Designing a Minibinder for NosL

How does a small protein hold on to a surface made mostly of loops, where greasy side chains lie among charges and exposed backbone? It has to cover the nonpolar patches without leaving polar groups stranded, cut off from water and without a partner. That is the problem posed by this site on NosL from Cardiobacterium, and our binder has 80 residues with which to meet it. All structures here are predicted, and every outcome is computed from those models rather than measured.

Target sequence: MKTLITPLALALLLTACGDDKPTAAAEPVATIPTDARDYFNQMGVSDTGGSKGQVRRSDNGETLWFDSVRTTLTYLRLPETANQPLTAWVSAHDNAAQWLAVNDAWYVHTPEAPQLIGKDDYFPFADKAAAEKFAGEHQGKILRASDISEQELQL

Starting binder: QYPYHPSLEYMQEQYEKYKKKVEEISAGYDKLAAESRELLKGAQDALEAFKKNPKSQEAFYDMVLANTQLIISVKRHPGQ

The predicted pose of the binder on its target:
Amino acid sequence: MKTLITPLALALLLTACGDDKPTAAAEPVATIPTDARDYFNQMGVSDTGGSKGQVRRSDNGETLWFDSVRTTLTYLRLPETANQPLTAWVSAHDNAAQWLAVNDAWYVHTPEAPQLIGKDDYFPFADKAAAEKFAGEHQGKILRASDISEQELQL
Amino acid sequence: QYPYHPSLEYMQEQYEKYKKKVEEISAGYDKLAAESRELLKGAQDALEAFKKNPKSQEAFYDMVLANTQLIISVKRHPGQ
């Protein structure tokens, strides 16, 4: 409700028309629902640590939840989803309340990652400098989503 | 103890569903069948290990991961 402080809030008043600015440029759901489960494994998304994912399906507006970066990216690369108009976000490692568009994030992969249940994961950052610092501290490799192949996502 | 974890019954049901799909793939694609059967064996072994030790968190998560690998493998090769 910080509506009166910014000129951007005034510009958003034009969205009262509804259809002229559809949420097709979808925004992430800020708070993970307490009953959200990973699309693939049905684990409660909030029951595990690490960065999380959400995908918005444009065809029905449904939000799918993922308990890891790996399951999020795996969904995006499936043949059944490759031609779908999807919007996807991952939570930043250094700020779990911050959702990053999947293709805008800087990912760190490191051999020093805490062992997730049977598999390591990726660490997303909004800021390249933050990713570089984390990678340096953990002997990690910096990646973009396009650098992470389907083969590398295998559990 | 973990109210948002999938039940053993749910995991078993998913295994049986995707085992059937692997059998359909095997009829059409011998190389994909070999890869899928390896994942199927892994999932079966992990399910049995958890049944033998149902208090083990490690066995539980191994079962979840093995089933997830099987499901993803089938979805990557939908038979189309």

At the outset, the binder's third helix lies across target F40, M43, I117 and L155, while its first helix and the loop before it reach target Q42 and M43. Each variant is made from the running best and compared with it.

What happens with L65Y, in the third helix? Predicted affinity increases greatly, and this variant becomes the running best. The leucine touches target I117 and G118; the larger tyrosine keeps both and reaches L155. The pose also shifts, so that binder Y10 leaves target Q42, settles against M43 and hydrogen-bonds to D47 and the G44 backbone. The gain may owe as much to this repositioning as to the ring itself.

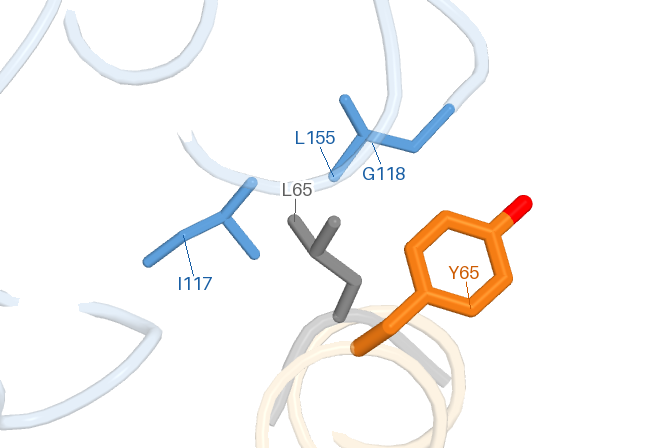
L65Y beside target I117, G118 and L155, with the old side chain gray, the new one orange and target residues blue. Here and below, any dashes link polar atoms that lie close in one sampled model; the description keeps to bonds found in a majority of the models.

How about Y10F, in the first helix, with P78L, in the tail? The variant ranks far lower. Phenylalanine still meets target M43, but without a hydroxyl it gives up the hydrogen bonds to G44 and D47. Binder position 78 loses only a glancing contact with target P79. The hydroxyl is the likelier cause, though the two mutations are not separated.

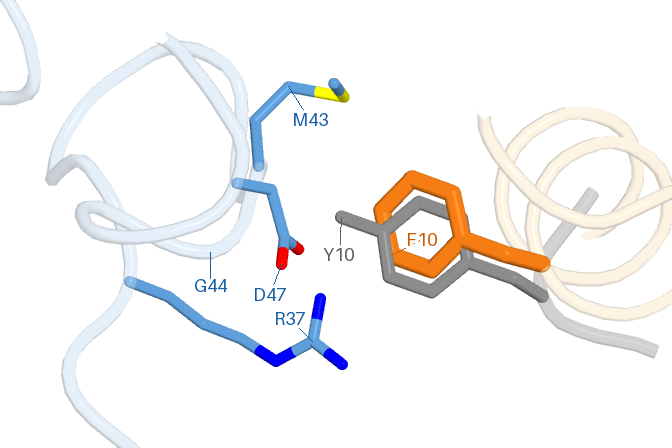
Y10F with target R37, M43, G44 and D47.

What do P3I and I72T do together? They are predicted to weaken binding sharply. Position 3 has no lasting contact either way. In the third helix, I72 touches target F40, T74 and L155, and the smaller, more polar threonine no longer reaches L155. Nearby, binder Q69 and K75 lose hydrogen bonds to the target, suggesting that a poorer fit at 72 loosens this stretch of helix.

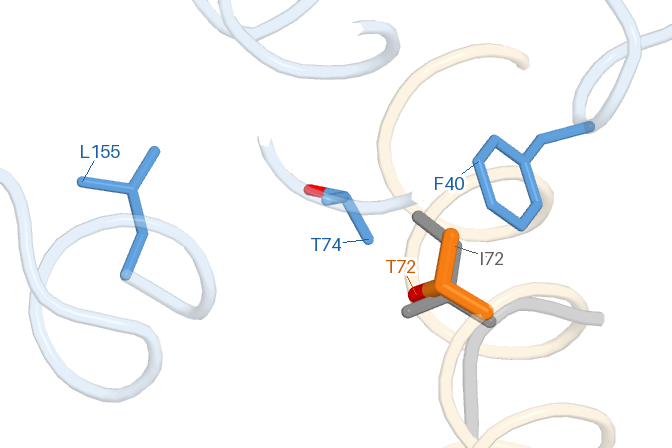
I72T with target F40, T74 and L155.

Suppose Y10F is paired with Q14V, one helical turn along? Predicted affinity decreases steeply. Both new side chains touch target M43, but position 10 loses its hydrogen bonds to G44 and D47, and position 14 its bond to R37. Y10F is now common to two large losses, which strengthens the case for the hydroxyl without isolating it.

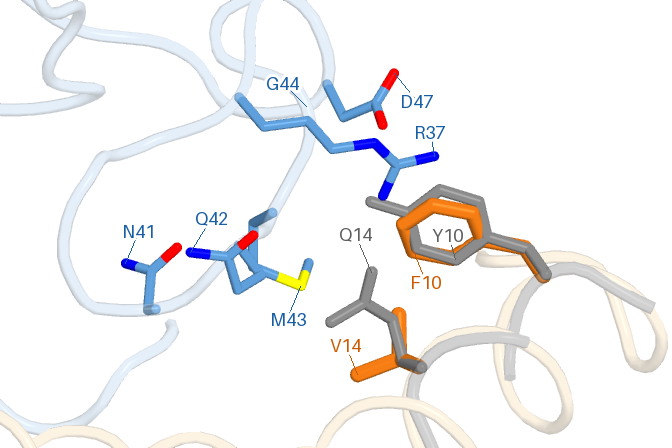
Y10F and Q14V with target R37, N41, Q42, M43, G44 and D47.

What of L8D with Q14M? The variant ranks higher and becomes the running best. Position 8 stays clear of the target. Methionine at 14 gives up the hydrogen bond to target R37, so that bond appears dispensable, and lies against both Q42 and M43. A long, flexible, nonpolar chain plausibly suits this spot, although L8D could contribute indirectly.

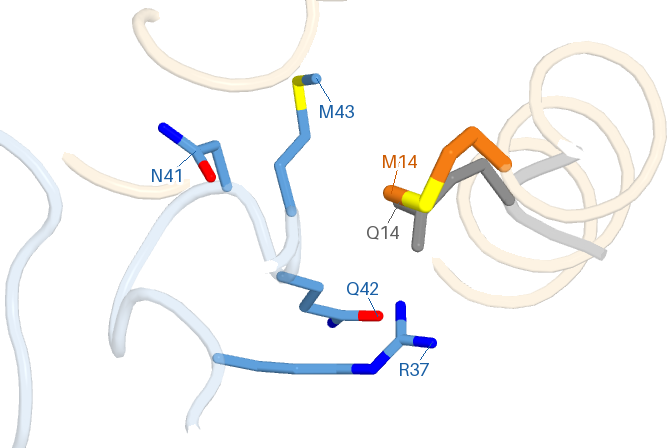
Q14M with target R37, N41, Q42 and M43.

Farther along the first helix, what does Y18Q do? It is expected to hurt. The tyrosine rests against target N41 and hydrogen-bonds to its backbone, whereas glutamine only grazes that residue. Glutamine can form hydrogen bonds too, but probably lacks the reach and flat surface needed here.

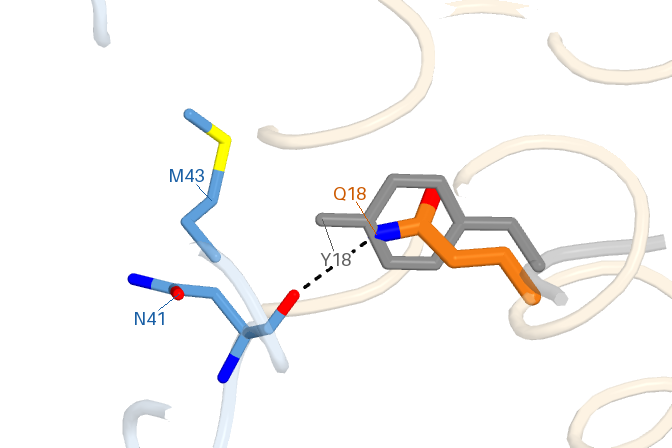
Y18Q with target N41 and M43.

And Q1I, at the binder's very beginning? The ranking is about the same, so the running best stands. A hydrogen bond to the backbone of target G49 disappears, and isoleucine finds no stable partner. Such a bond at a mobile chain end may be worth little.

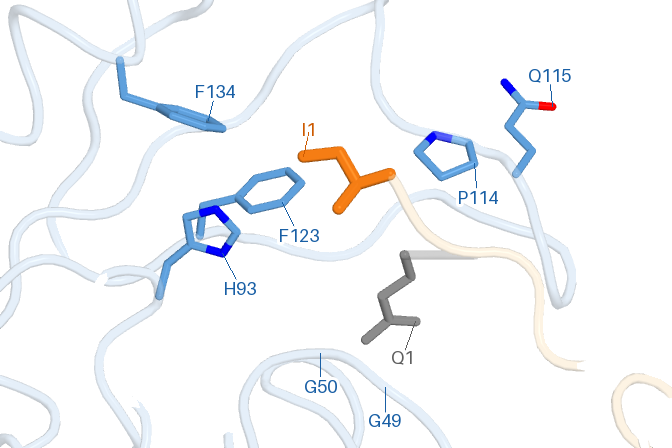
Q1I with target G49, G50, H93, P114, Q115, F123 and F134.

Does K17R, in the first helix, change anything? Predicted affinity holds about level, and the mutation is dropped. Lysine sits near target R37, positive beside positive. Arginine adds direct contact with R37 but keeps the like charge, so any repulsion presumably remains.

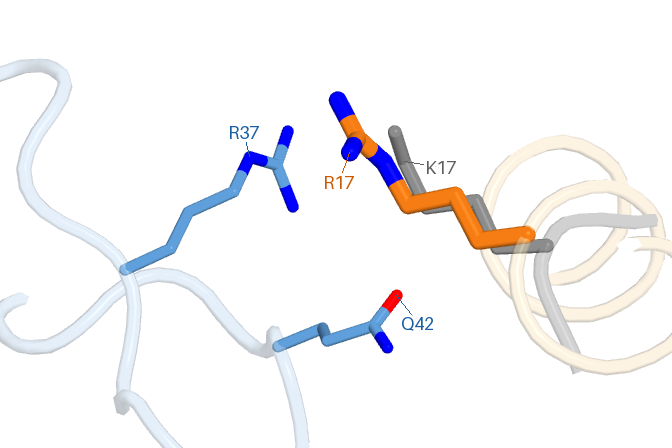
K17R with target R37 and Q42.

What follows from T68V and R76Q, both in the third helix? The variant ranks about level and is not kept. Valine retains threonine's contact with target N41 and adds F40, while glutamine trades the salt bridge to target E150 for a hydrogen bond. Either both changes matter little or they offset each other.

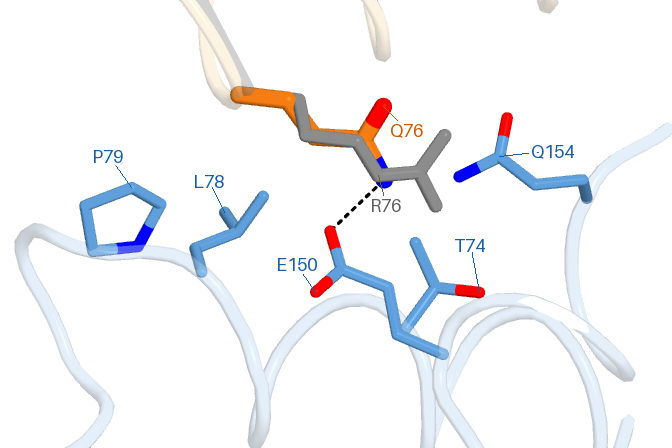
R76Q with target T74, L78, P79, E150 and Q154.

What if that helix carries I71A and K75A? The pair is expected neither to help nor to hurt, and is set aside. Alanine at 71 still touches target F40. Alanine at 75 keeps target L78 but loses both the contact and the hydrogen bond with Y39. The full side chains seem to add little.

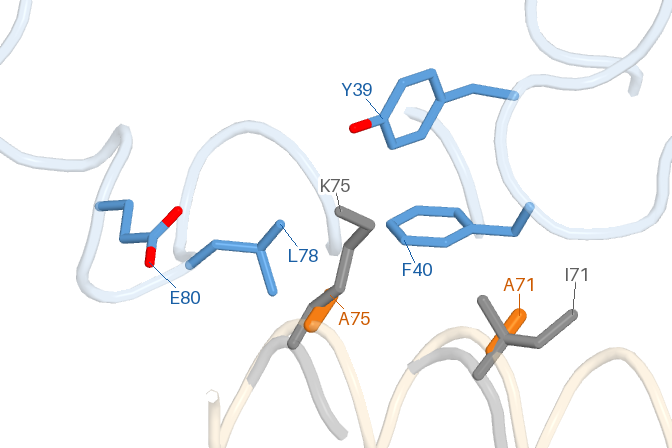
K75A and I71A with target Y39, F40, L78 and E80.

How does Y4L, in the opening loop, fare alongside K17R? Predicted binding is essentially unchanged, and neither mutation is retained. Leucine touches target D47 as tyrosine does, and arginine again meets target R37. Since K17R alone is neutral, position 4 appears not to need its ring in this design.

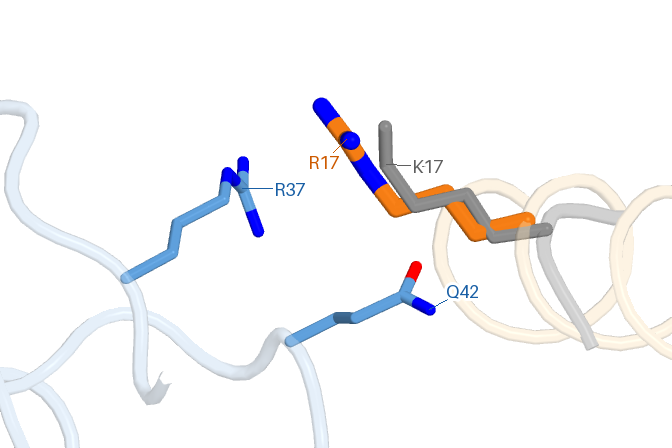
K17R with target R37 and Q42.

In the same loop, what does P6F bring? It is predicted to strengthen binding, and gives a new running best. Proline has no lasting contact here, whereas phenylalanine reaches target M43 and T48. Binder Y4 also gains a hydrogen bond to the backbone of target G49. The ring likely covers exposed nonpolar surface and helps seat the loop.

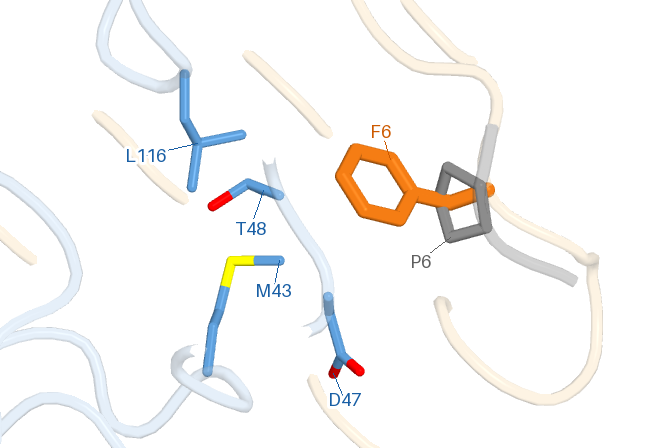
P6F with target M43, D47, T48 and L116.

What about S26N, in the first helix? The ranking hardly moves, and serine stays. Neither small polar residue engages the target, which fits the lack of effect.

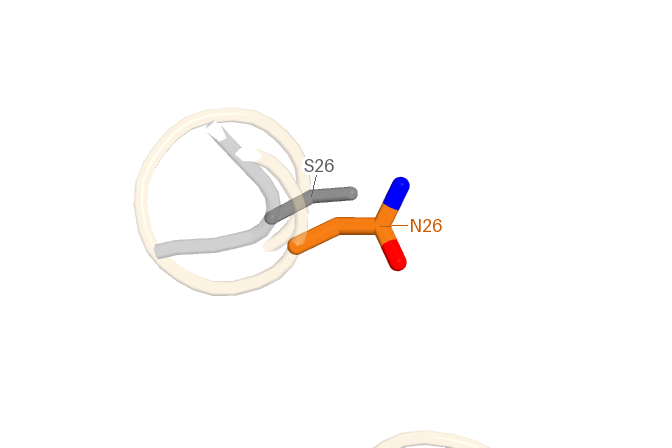
S26N, with no target residue near enough to be drawn.

What comes of Y65L with N67H? Predicted affinity increases, and both enter the running best. By now Y65 touches only target L155, and the restored leucine meets both I117 and L155. Histidine at 67 brushes target F40 and N41, where asparagine has no regular contact. Neither mutation can take sole credit, but tyrosine is evidently not required at 65; its earlier advantage may have depended on the surrounding sequence and pose.

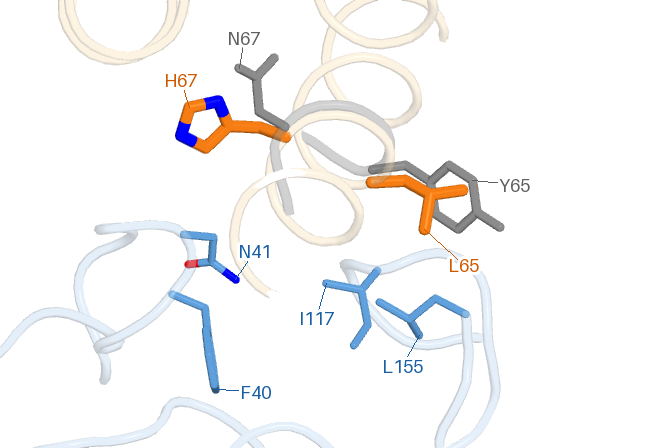
Y65L and N67H with target F40, N41, I117 and L155.

Back in the opening loop, what does Y4F do? The variant ranks about the same and is not adopted. Phenylalanine keeps contact with target T48 and G49, loses the hydrogen bond to the G49 backbone and picks up L116. That looks like an even trade.

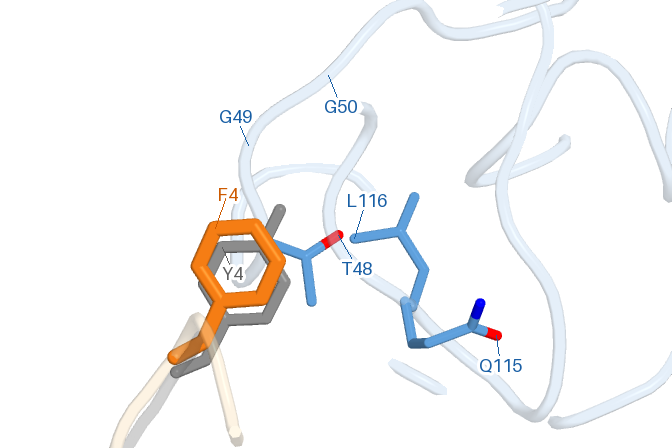
Y4F with target T48, G49, G50, Q115 and L116.

How do Q1I and I72R behave together? The variant ranks far lower, and its position on the target cannot be predicted reliably, so no new contacts can be read. Beforehand, Q1 only skims target P114, while I72 nestles against F40 and T74. Q1I alone was neutral earlier, which points to I72R: a long, charged chain probably fits badly in this largely nonpolar spot.

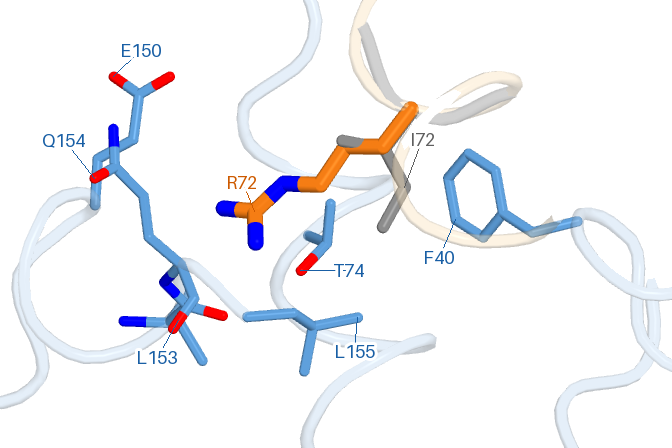
I72R laid onto the earlier design's pose, with target F40, T74, E150, L153, Q154 and L155.

And F6Y with E13A, in the first helix? Predicted affinity stays much the same, leaving the running best in place. Tyrosine keeps target M43 and T48 but loses the contact with L116 that F6 has by now acquired. Alanine removes the salt bridge to target R37. Unless other small rearrangements compensate, neither interaction is crucial.

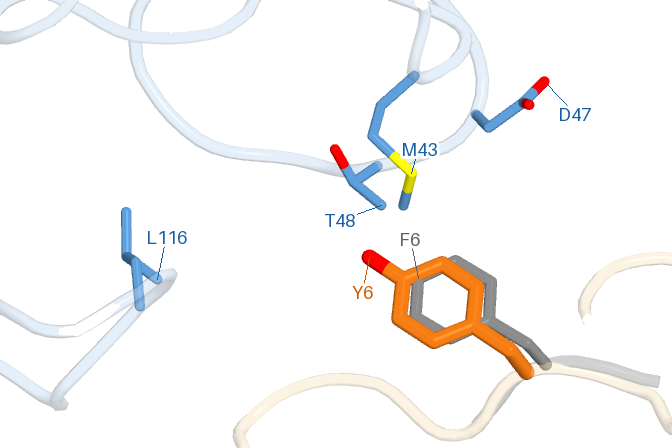
F6Y with target M43, D47, T48 and L116.

The overall best carries P6F, L8D, Q14M and N67H, with position 65 back at leucine. It ranks far higher than the start, and its interface is predicted with confidence.

Final binder: QYPYHFSDEYMQEMYEKYKKKVEEISAGYDKLAAESRELLKGAQDALEAFKKNPKSQEAFYDMVLAHTQLIISVKRHPGQ

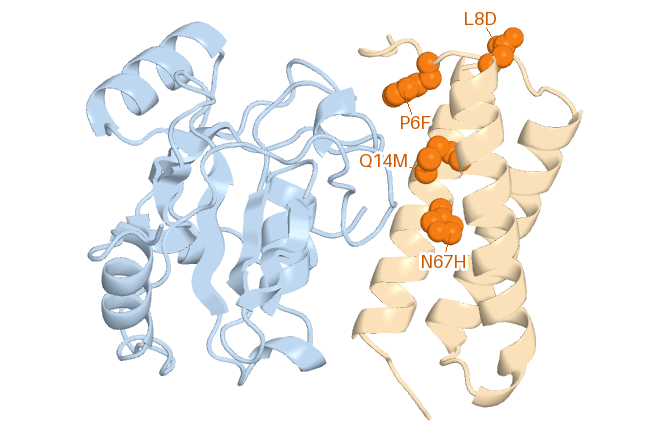
The final complex, with the target pale blue, the binder pale orange and side chains that differ from the start as orange spheres.

So what does this target want? The predictions favor nonpolar cover around target M43, supplied by an aromatic ring at binder position 6, methionine at 14, and F60 and V64. They favor tyrosines at binder 10 and 18, whose rings make contact while their hydroxyls can bond to target G44 and D47, and to N41, respectively. In the third helix they favor isoleucine at 72, against target F40 and T74, and a sizeable hydrophobic residue at 65, near target I117 and L155.

Binder positions 1, 4, 17 and 26 tolerate the changes tried, as do 13, 68, 71, 75 and 76 in paired mutations, and the salt bridges appear secondary. The predictions argue against replacing Y18 with glutamine and, on the evidence of paired mutations, against removing the hydroxyl of Y10 or putting a small polar or charged residue at 72.